Student: The target is a putative pterin-4-alpha-carbinolamine dehydratase from an Elusimicrobiota bacterium, or possibly one domain of it: MESAQKELSELADLEFTPYHPGSPIPQDEGLSIILDQLGGGWSIDAKRRLVKEFRFKDFREALAFADRVGEFAESVHHHPEITVGWGFAKVSVWTHAIDGLCESDFVFAAKVDALE

The starting nanobody, numbered sequentially, is: EVQLQASGGGLVQAGGSLRLSCAASGRTSSNYVMAWFRQAPGKEREFVTAISYRRGSTSYTDSVKGRFTISRDNAKNTVYLEMNSLKPEDTAVYYCATPARPLFLDVFSESGYAYWGQGTQVTVSS

The two are predicted to dock like this:
């Protein structure tokens, strides 16, 4: 608990920088190592999106979390897809300009973990 | 600040084996990727292998796949490289390295790594 929360806090303090031409883009061979740097529960789907399902007691808590994610997304102008149901919120994030992943997406994911 | 101590190099005949160690100190957590690079005489330093902390995910350059195995003992803050079926082209100074921050993407480039061990010589005779 303490070690995992301390690690999440450090990642949540990273500076969000939007994608721009010249931004580092991870090579496929390194994705498993990069993904392992995030907290648990994130995966990369077939469309090259970072995805995590967050669990809550009920719909109200899930919706409140989704609202916090939405406010954060607006503040950094980087927008995920969010699915909300009873007891869960699923967050899917990627960089539209490259139809894939860059550092922005991993930093976004780390900061979303801190909103839980 | 991190200090890395690489050891275990030596002279070995082709087909032989060696085990390298990289001990890390000075960091309160070992949640960082650890990598091995090597530099052969007259060549640029190149990526060999890396291992993540949390789940132990690994990556290997093609020329060492099936012959080299990276592993990690987080309790000892030490990473190992077991090298089997060694070839003369594996002759190099081997360096261990780790990044300055817990999230970075440039796994295969030396520019992604901030802290480096002094290196250990591996010489494979024919």
């Amino acid at each position: 608990m303490e070690s995992a929360q301390k690690e999440l806090s450090e990642l949540a303090d990273l500076e969000f920088t939007p994608y721009h031409p010249g931004s580092p883009i991870p090579q496929d061979e390194g994705l498993s190592i990069i993904l392992d740097q995030l907290g648990g529960g994130w995966s990369i789907d077939a469309k090259r999106r970072l995805v995590k399902e967050f669990r809550f007691k009920d719909f109200r808590e899930a919706l409140a979390f989704a609202d916090r994610v939405g406010e954060f997304a607006e503040s950094v102008h980087h927008h995920p897809e969010i699915t909300v149901g009873w007891g869960f919120a699923k967050v899917s994030v990627w960089t539209h300009a490259i139809d894939g992943l860059c550092e922005s997406d991993f930093v976004f994911a780390a900061k979303v973990d801190a909103l839980e | 600040e991190v200090q890395l101590q690489a050891s275990g190099g030596g002279l070995v005949q082709a087909g032989g084996s060696l085990r390298l160690s990289c001990a890390a100190s000075g960091r309160t957590s070992s949640n960082y990727v650890m990598a091995w690079f090597r530099q052969a005489p007259g060549k640029e330093r190149e990526f060999v292998t890396a291992i993540s902390y949390r789940r132990g995910s690994t990556s290997y350059t093609d020329s060492v796949k099936g012959r080299f195995t990276i592993s990690r003992d987080n309790a000892k803050n030490t990473v190992y490289l077991e090298m089997n079926s060694l070839k003369p082209e594996d002759t190099a100074v081997y360096y261990c390295a780790t990044p300055a921050r817990p999230l970075f993407l440039d796994v295969f480039s030396e520019s992604g790594y901030a802290y480096w061990g002094q290196g250990t010589q591996v010489t494979v005779s024919s």

Tutor: Every structure and binding effect here is computed rather than measured.

Student: Before I put S52M+F108Y on the order sheet, does it hurt predicted binding? The binder's S52, in CDR2, packs on target I33 and hydrogen-bonds to D36, while F108, in CDR3, lies against target Q27, E29 and G30.

Tutor: Yes, predicted binding suffers badly. No reliable bound arrangement emerges, so there are no new contacts to inspect, and I can't divide the blame from this candidate alone.

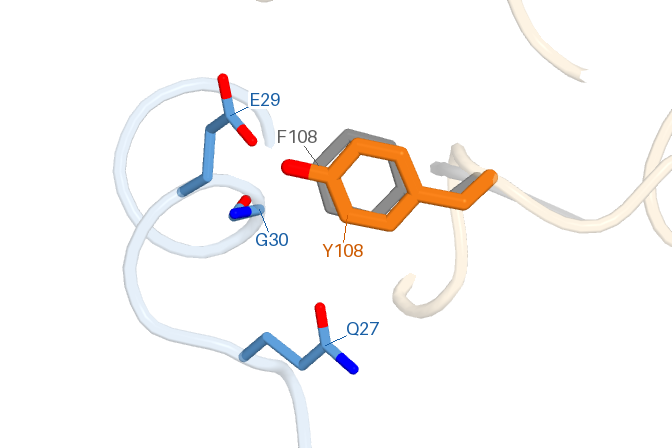
F108Y beside target Q27, E29 and G30, with the old side chain gray, the new one orange and target residues blue. In every panel, a dashed line is a polar contact in that particular model; the text follows the consensus of the predictions, so the two can differ.

Student: How should S59G rank against the starting design? This CDR2 serine only grazes target E29 and I33.

Tutor: Level with it, by prediction. Glycine still brushes I33, so the serine side chain probably contributes little. We stay with the starting design.

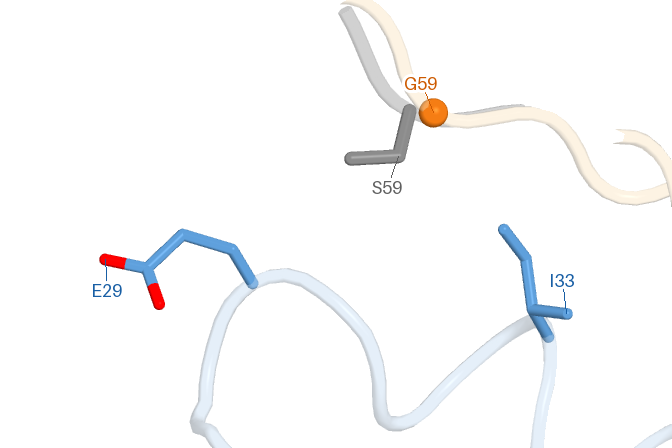
S59G near target E29 and I33.

Student: Would you keep S57Y or drop it? S57, also in CDR2, rests on target S32 and I33 and hydrogen-bonds to D36.

Tutor: Either way; predicted binding hardly shifts, so we leave it out. Tyrosine loses the hydrogen bond but packs on S32, I33 and D36, which may compensate.

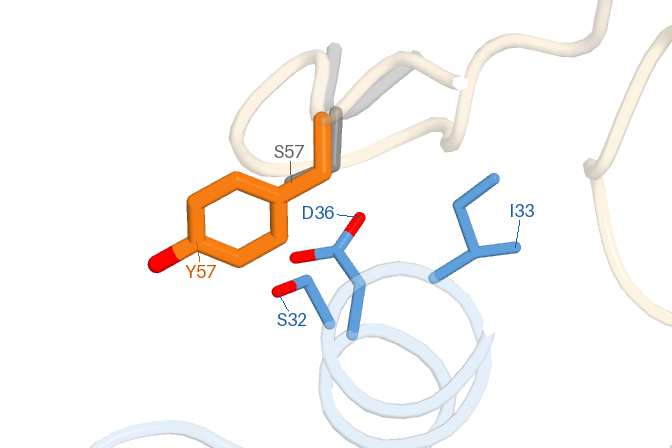
S57Y with target S32, I33 and D36.

Student: How would you describe the impact of L105I? That CDR3 leucine touches target P26, I34 and E103.

Tutor: Positive in the prediction, and this becomes the current lead. Isoleucine keeps those partners and adds target P24, I25 and F106, while binder L103 picks up target L38. Branching nearer the backbone seems to fit this largely hydrophobic patch better, with no added size.

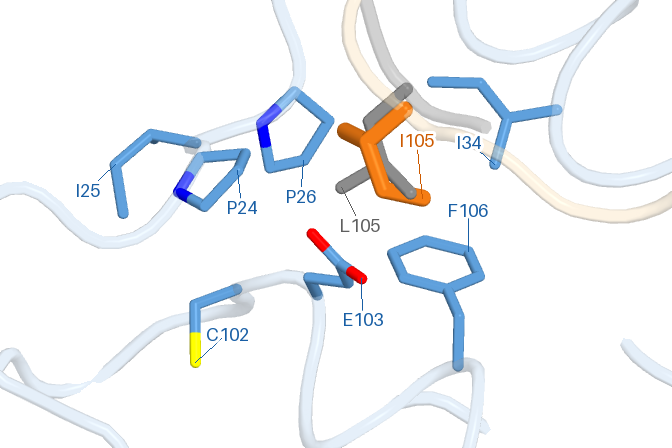
L105I among target P24, I25, P26, I34, E103 and F106.

Student: Would Y32Q tighten or loosen the modelled grip? The binder's Y32, in CDR1, just skims target E10.

Tutor: Neither, the predictions suggest. Glutamine makes no lasting contact. Nearby, binder S57 gains a backbone hydrogen bond to target D36 while some packing slips, including binder N31 on target E7. Position 32 looks peripheral, and the current lead stands.

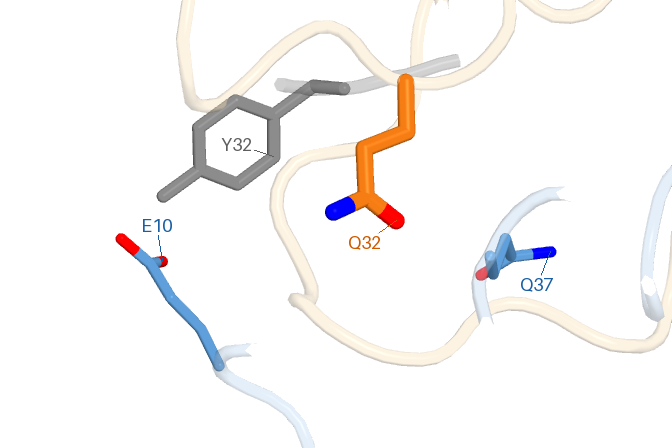
Y32Q near target E10 and Q37.

Student: Is S57T predicted to bind less well than the current lead? There, the serine packs on target S32 and I33.

Tutor: Yes, less well as modelled, so it goes. Threonine keeps both partners, but binder L103 loses target Q37 and L38, and binder N31 loses E7. Since tyrosine is tolerated, size is an unlikely cause. Threonine's branch may nudge the loop, though the local contacts don't explain the loss.

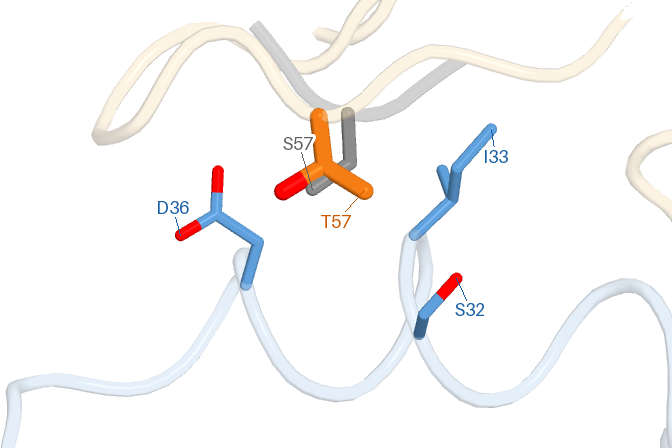
S57T with target S32, I33 and D36.

Student: Before I order S52F, is it expected to hurt binding? It replaces the serine that sits on target I33 and hydrogen-bonds to D36.

Tutor: Yes, predicted binding falls sharply, and no credible complex forms, so we discard it. Phenylalanine cannot supply that hydrogen bond and probably crowds the target helix.

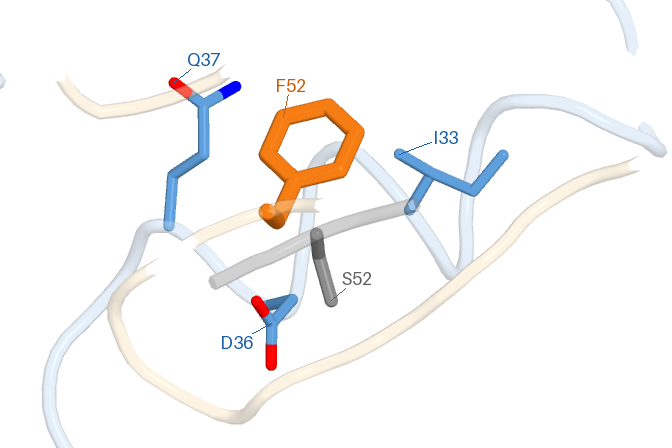
S52F beside target I33, D36 and Q37.

Student: Where should R54Y+L103Q rank? R54, in CDR2, forms a salt bridge with target E7, touches D36 and hydrogen-bonds to the L38 backbone. L103, in CDR3, nestles among target L14, Q37, L38, F106 and V107.

Tutor: Far below the current lead in predicted binding. Tyrosine touches only Q37, and glutamine keeps only L14. Losing a charge pair and putting a polar amide in a greasy site could both be costly, but their effects can't be separated. Neither swap stays.

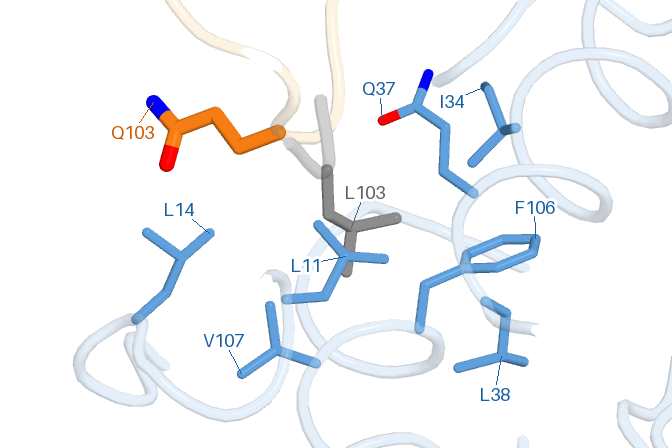
L103Q among target L11, L14, I34, Q37, L38, F106 and V107.

Student: Would you keep or drop F108S? The ring covers target Q27, E29 and G30.

Tutor: Drop it; computed binding suffers. Serine hydrogen-bonds to E29 but gives up the ring's packing, and binder V33 and L103 both lose target Q37. A small polar group apparently can't replace nonpolar coverage of this surface.

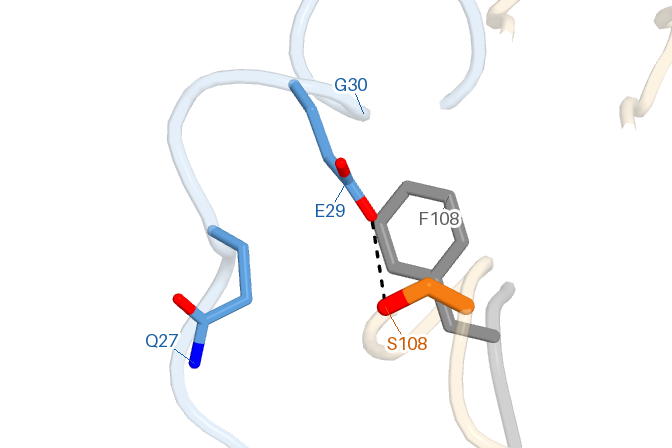
F108S with target Q27, E29 and G30.

Student: What is the impact of R55P? This CDR2 arginine engages target D36 through packing, a salt bridge and a backbone hydrogen bond.

Tutor: Positive, according to the prediction, so it joins L105I in the current lead. Proline keeps only the packing, and binder R54 loses its bond to the target L38 backbone, but binder S57 gains a backbone hydrogen bond to D36. Proline may hold the loop in a useful shape, while an exposed salt bridge is often worth little.

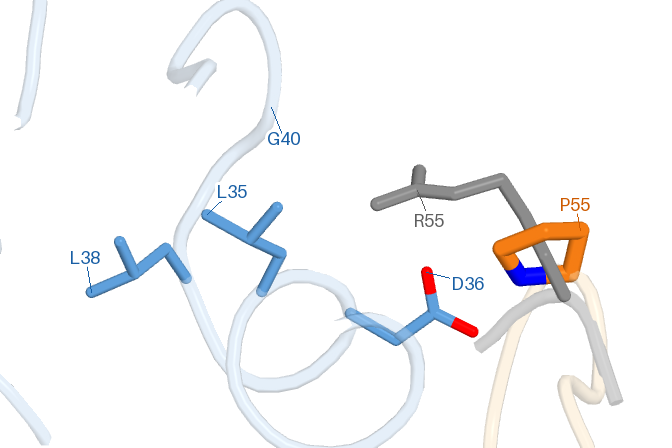
R55P near target L35, D36, L38 and G40.

Student: Would L103W tighten or loosen the predicted grip? The leucine now contacts target L11, L14, Q37, L38, F106 and V107.

Tutor: Loosen it, as modelled, so leucine stays. Tryptophan packs widely and hydrogen-bonds to the target I34 backbone, but loses L14 and V107. Its neighbours also pay: binder R101 loses its salt bridge to target E103, P102 leaves target L11, and F104 loses its backbone bond to target Q37. The large ring probably displaces CDR3.

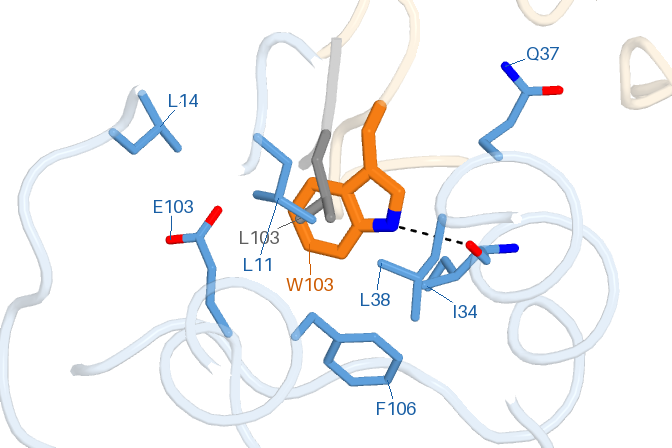
L103W among target L11, L14, I34, Q37, L38, E103 and F106.

Student: Would G56I+I105L be expected to bind less well than the current lead? G56, in CDR2, lightly brushes target D36, and I105 fills the patch of target P24, I25, P26, I34, E103 and F106.

Tutor: Yes, much less well by prediction, and both swaps go. I56 still only brushes D36, while L105 loses I25, I34 and F106. That agrees with the earlier preference for isoleucine at 105, though replacing a flexible glycine may also strain CDR2.

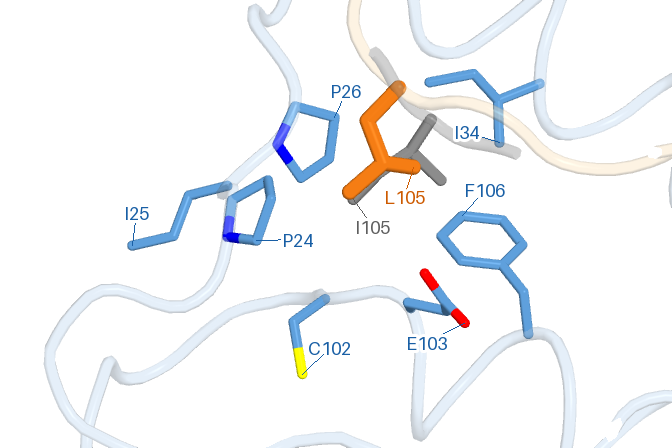
I105L among target P24, I25, P26, I34, E103 and F106.

Student: Before I order S52M alone, does it hurt computed binding? The serine still lies against target I33 and bonds to D36.

Tutor: Yes, predicted binding suffers severely, again without a trustworthy complex. Flexible methionine fares like rigid phenylalanine, suggesting that this spot needs something small that can hydrogen-bond, so serine stays. S52M could account for the first candidate's result by itself, which leaves F108Y unjudged.

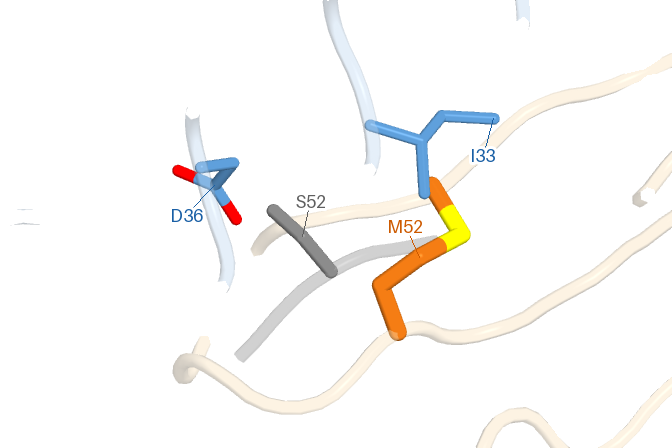
S52M beside target I33 and D36.

Student: How should R101S rank? That CDR3 arginine leans on target L14 and forms a salt bridge with target E103.

Tutor: Level with the current lead in the predictions, so it isn't carried forward. Serine loses the bridge and scarcely reaches L14, and binder F104 stops packing on target Q37. This charge pair seems dispensable, perhaps because water competes for both partners.

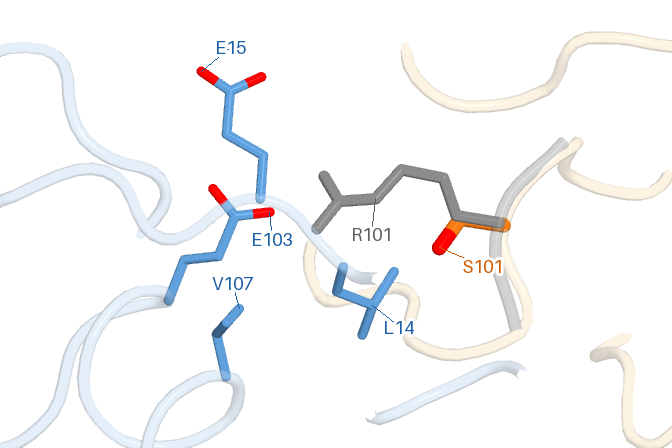
R101S near target L14, E15, E103 and V107.

Student: Would you keep or drop F104L+F108L? In CDR3, F104 packs on target Q37 and bonds to it through the backbone, and F108 covers target Q27, E29 and G30.

Tutor: Keep it; predicted binding improves, making this the current lead. L104 retains the backbone bond without the packing. L108 holds Q27 and E29, and binder V107 takes over target G30. Smaller hydrophobic side chains may let the loop settle better, but neither swap can claim the gain alone.

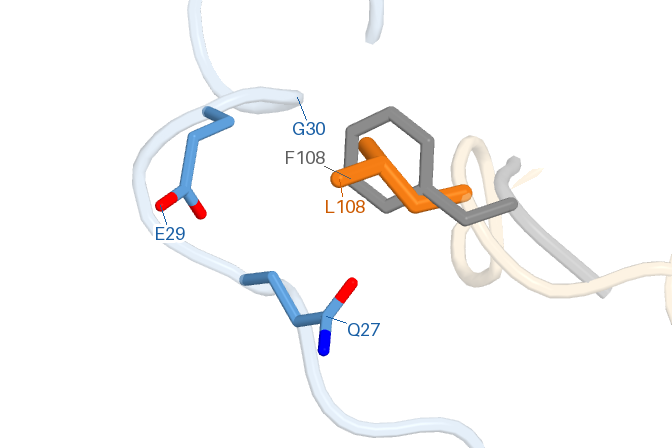
F108L with target Q27, E29 and G30.

Student: How would you describe the impact of S29T+L108K? The binder's S29, in CDR1, has no stable target contact, and L108 rests on target Q27 and E29.

Tutor: Strongly negative in the prediction, so we keep neither. T29 stays out of contact, and lysine packs only on E29, with no salt bridge despite the opposite charges. Binder P102, D106 and V107 lose target L11, P24 and I34, respectively. I suspect the lysine, since serine at 108 also hurts, but S29T isn't ruled out.

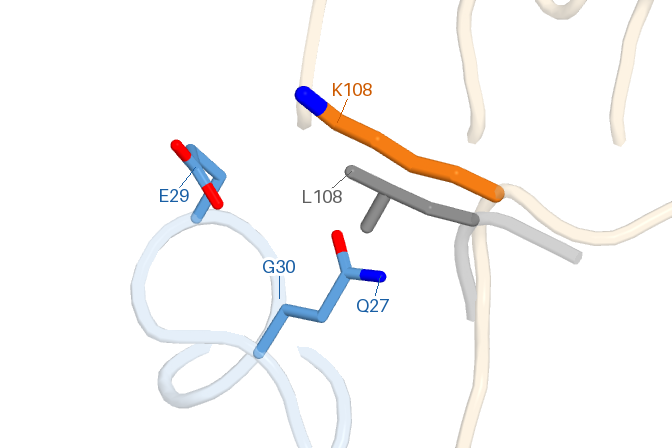
L108K with target Q27, E29 and G30.

Student: Which design comes out best overall?

Tutor: The one carrying R55P+F104L+L105I+F108L, which is predicted to bind far better than the start, with a confidently modelled interface: EVQLQASGGGLVQAGGSLRLSCAASGRTSSNYVMAWFRQAPGKEREFVTAISYRPGSTSYTDSVKGRFTISRDNAKNTVYLEMNSLKPEDTAVYYCATPARPLLIDVLSESGYAYWGQGTQVTVSS

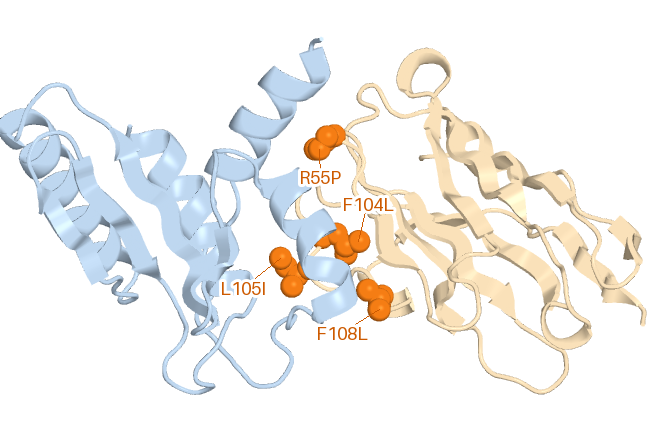
The whole final complex, with the target pale blue, the binder pale orange and the side chains that differ from the start as orange spheres.

Student: So what does this target want from a binder?

Tutor: The predictions favor well-fitted, medium-sized hydrophobic side chains in CDR3. That means leucine at 103 against target L14, Q37 and F106, isoleucine at 105 between the target's P24 to P26 loop and its I34 and F106, and a nonpolar residue at 108 over target Q27 and E29. Leucines at 104 and 108 do well together, with the 104 backbone bonding to target Q37.

In CDR2, they favor serine at 52 hydrogen-bonding to target D36, with proline at 55 and serine at 57 meeting that same aspartate. Binder positions 32, 59 and 101 tolerate the swaps tried, and the salt bridges from 55 and 101 appear unnecessary.

They argue against bulk at 52, threonine at 57, tryptophan at 103 and serine at 108. Glutamine at 103 and lysine at 108 are also suspect, though each appears only in a paired swap.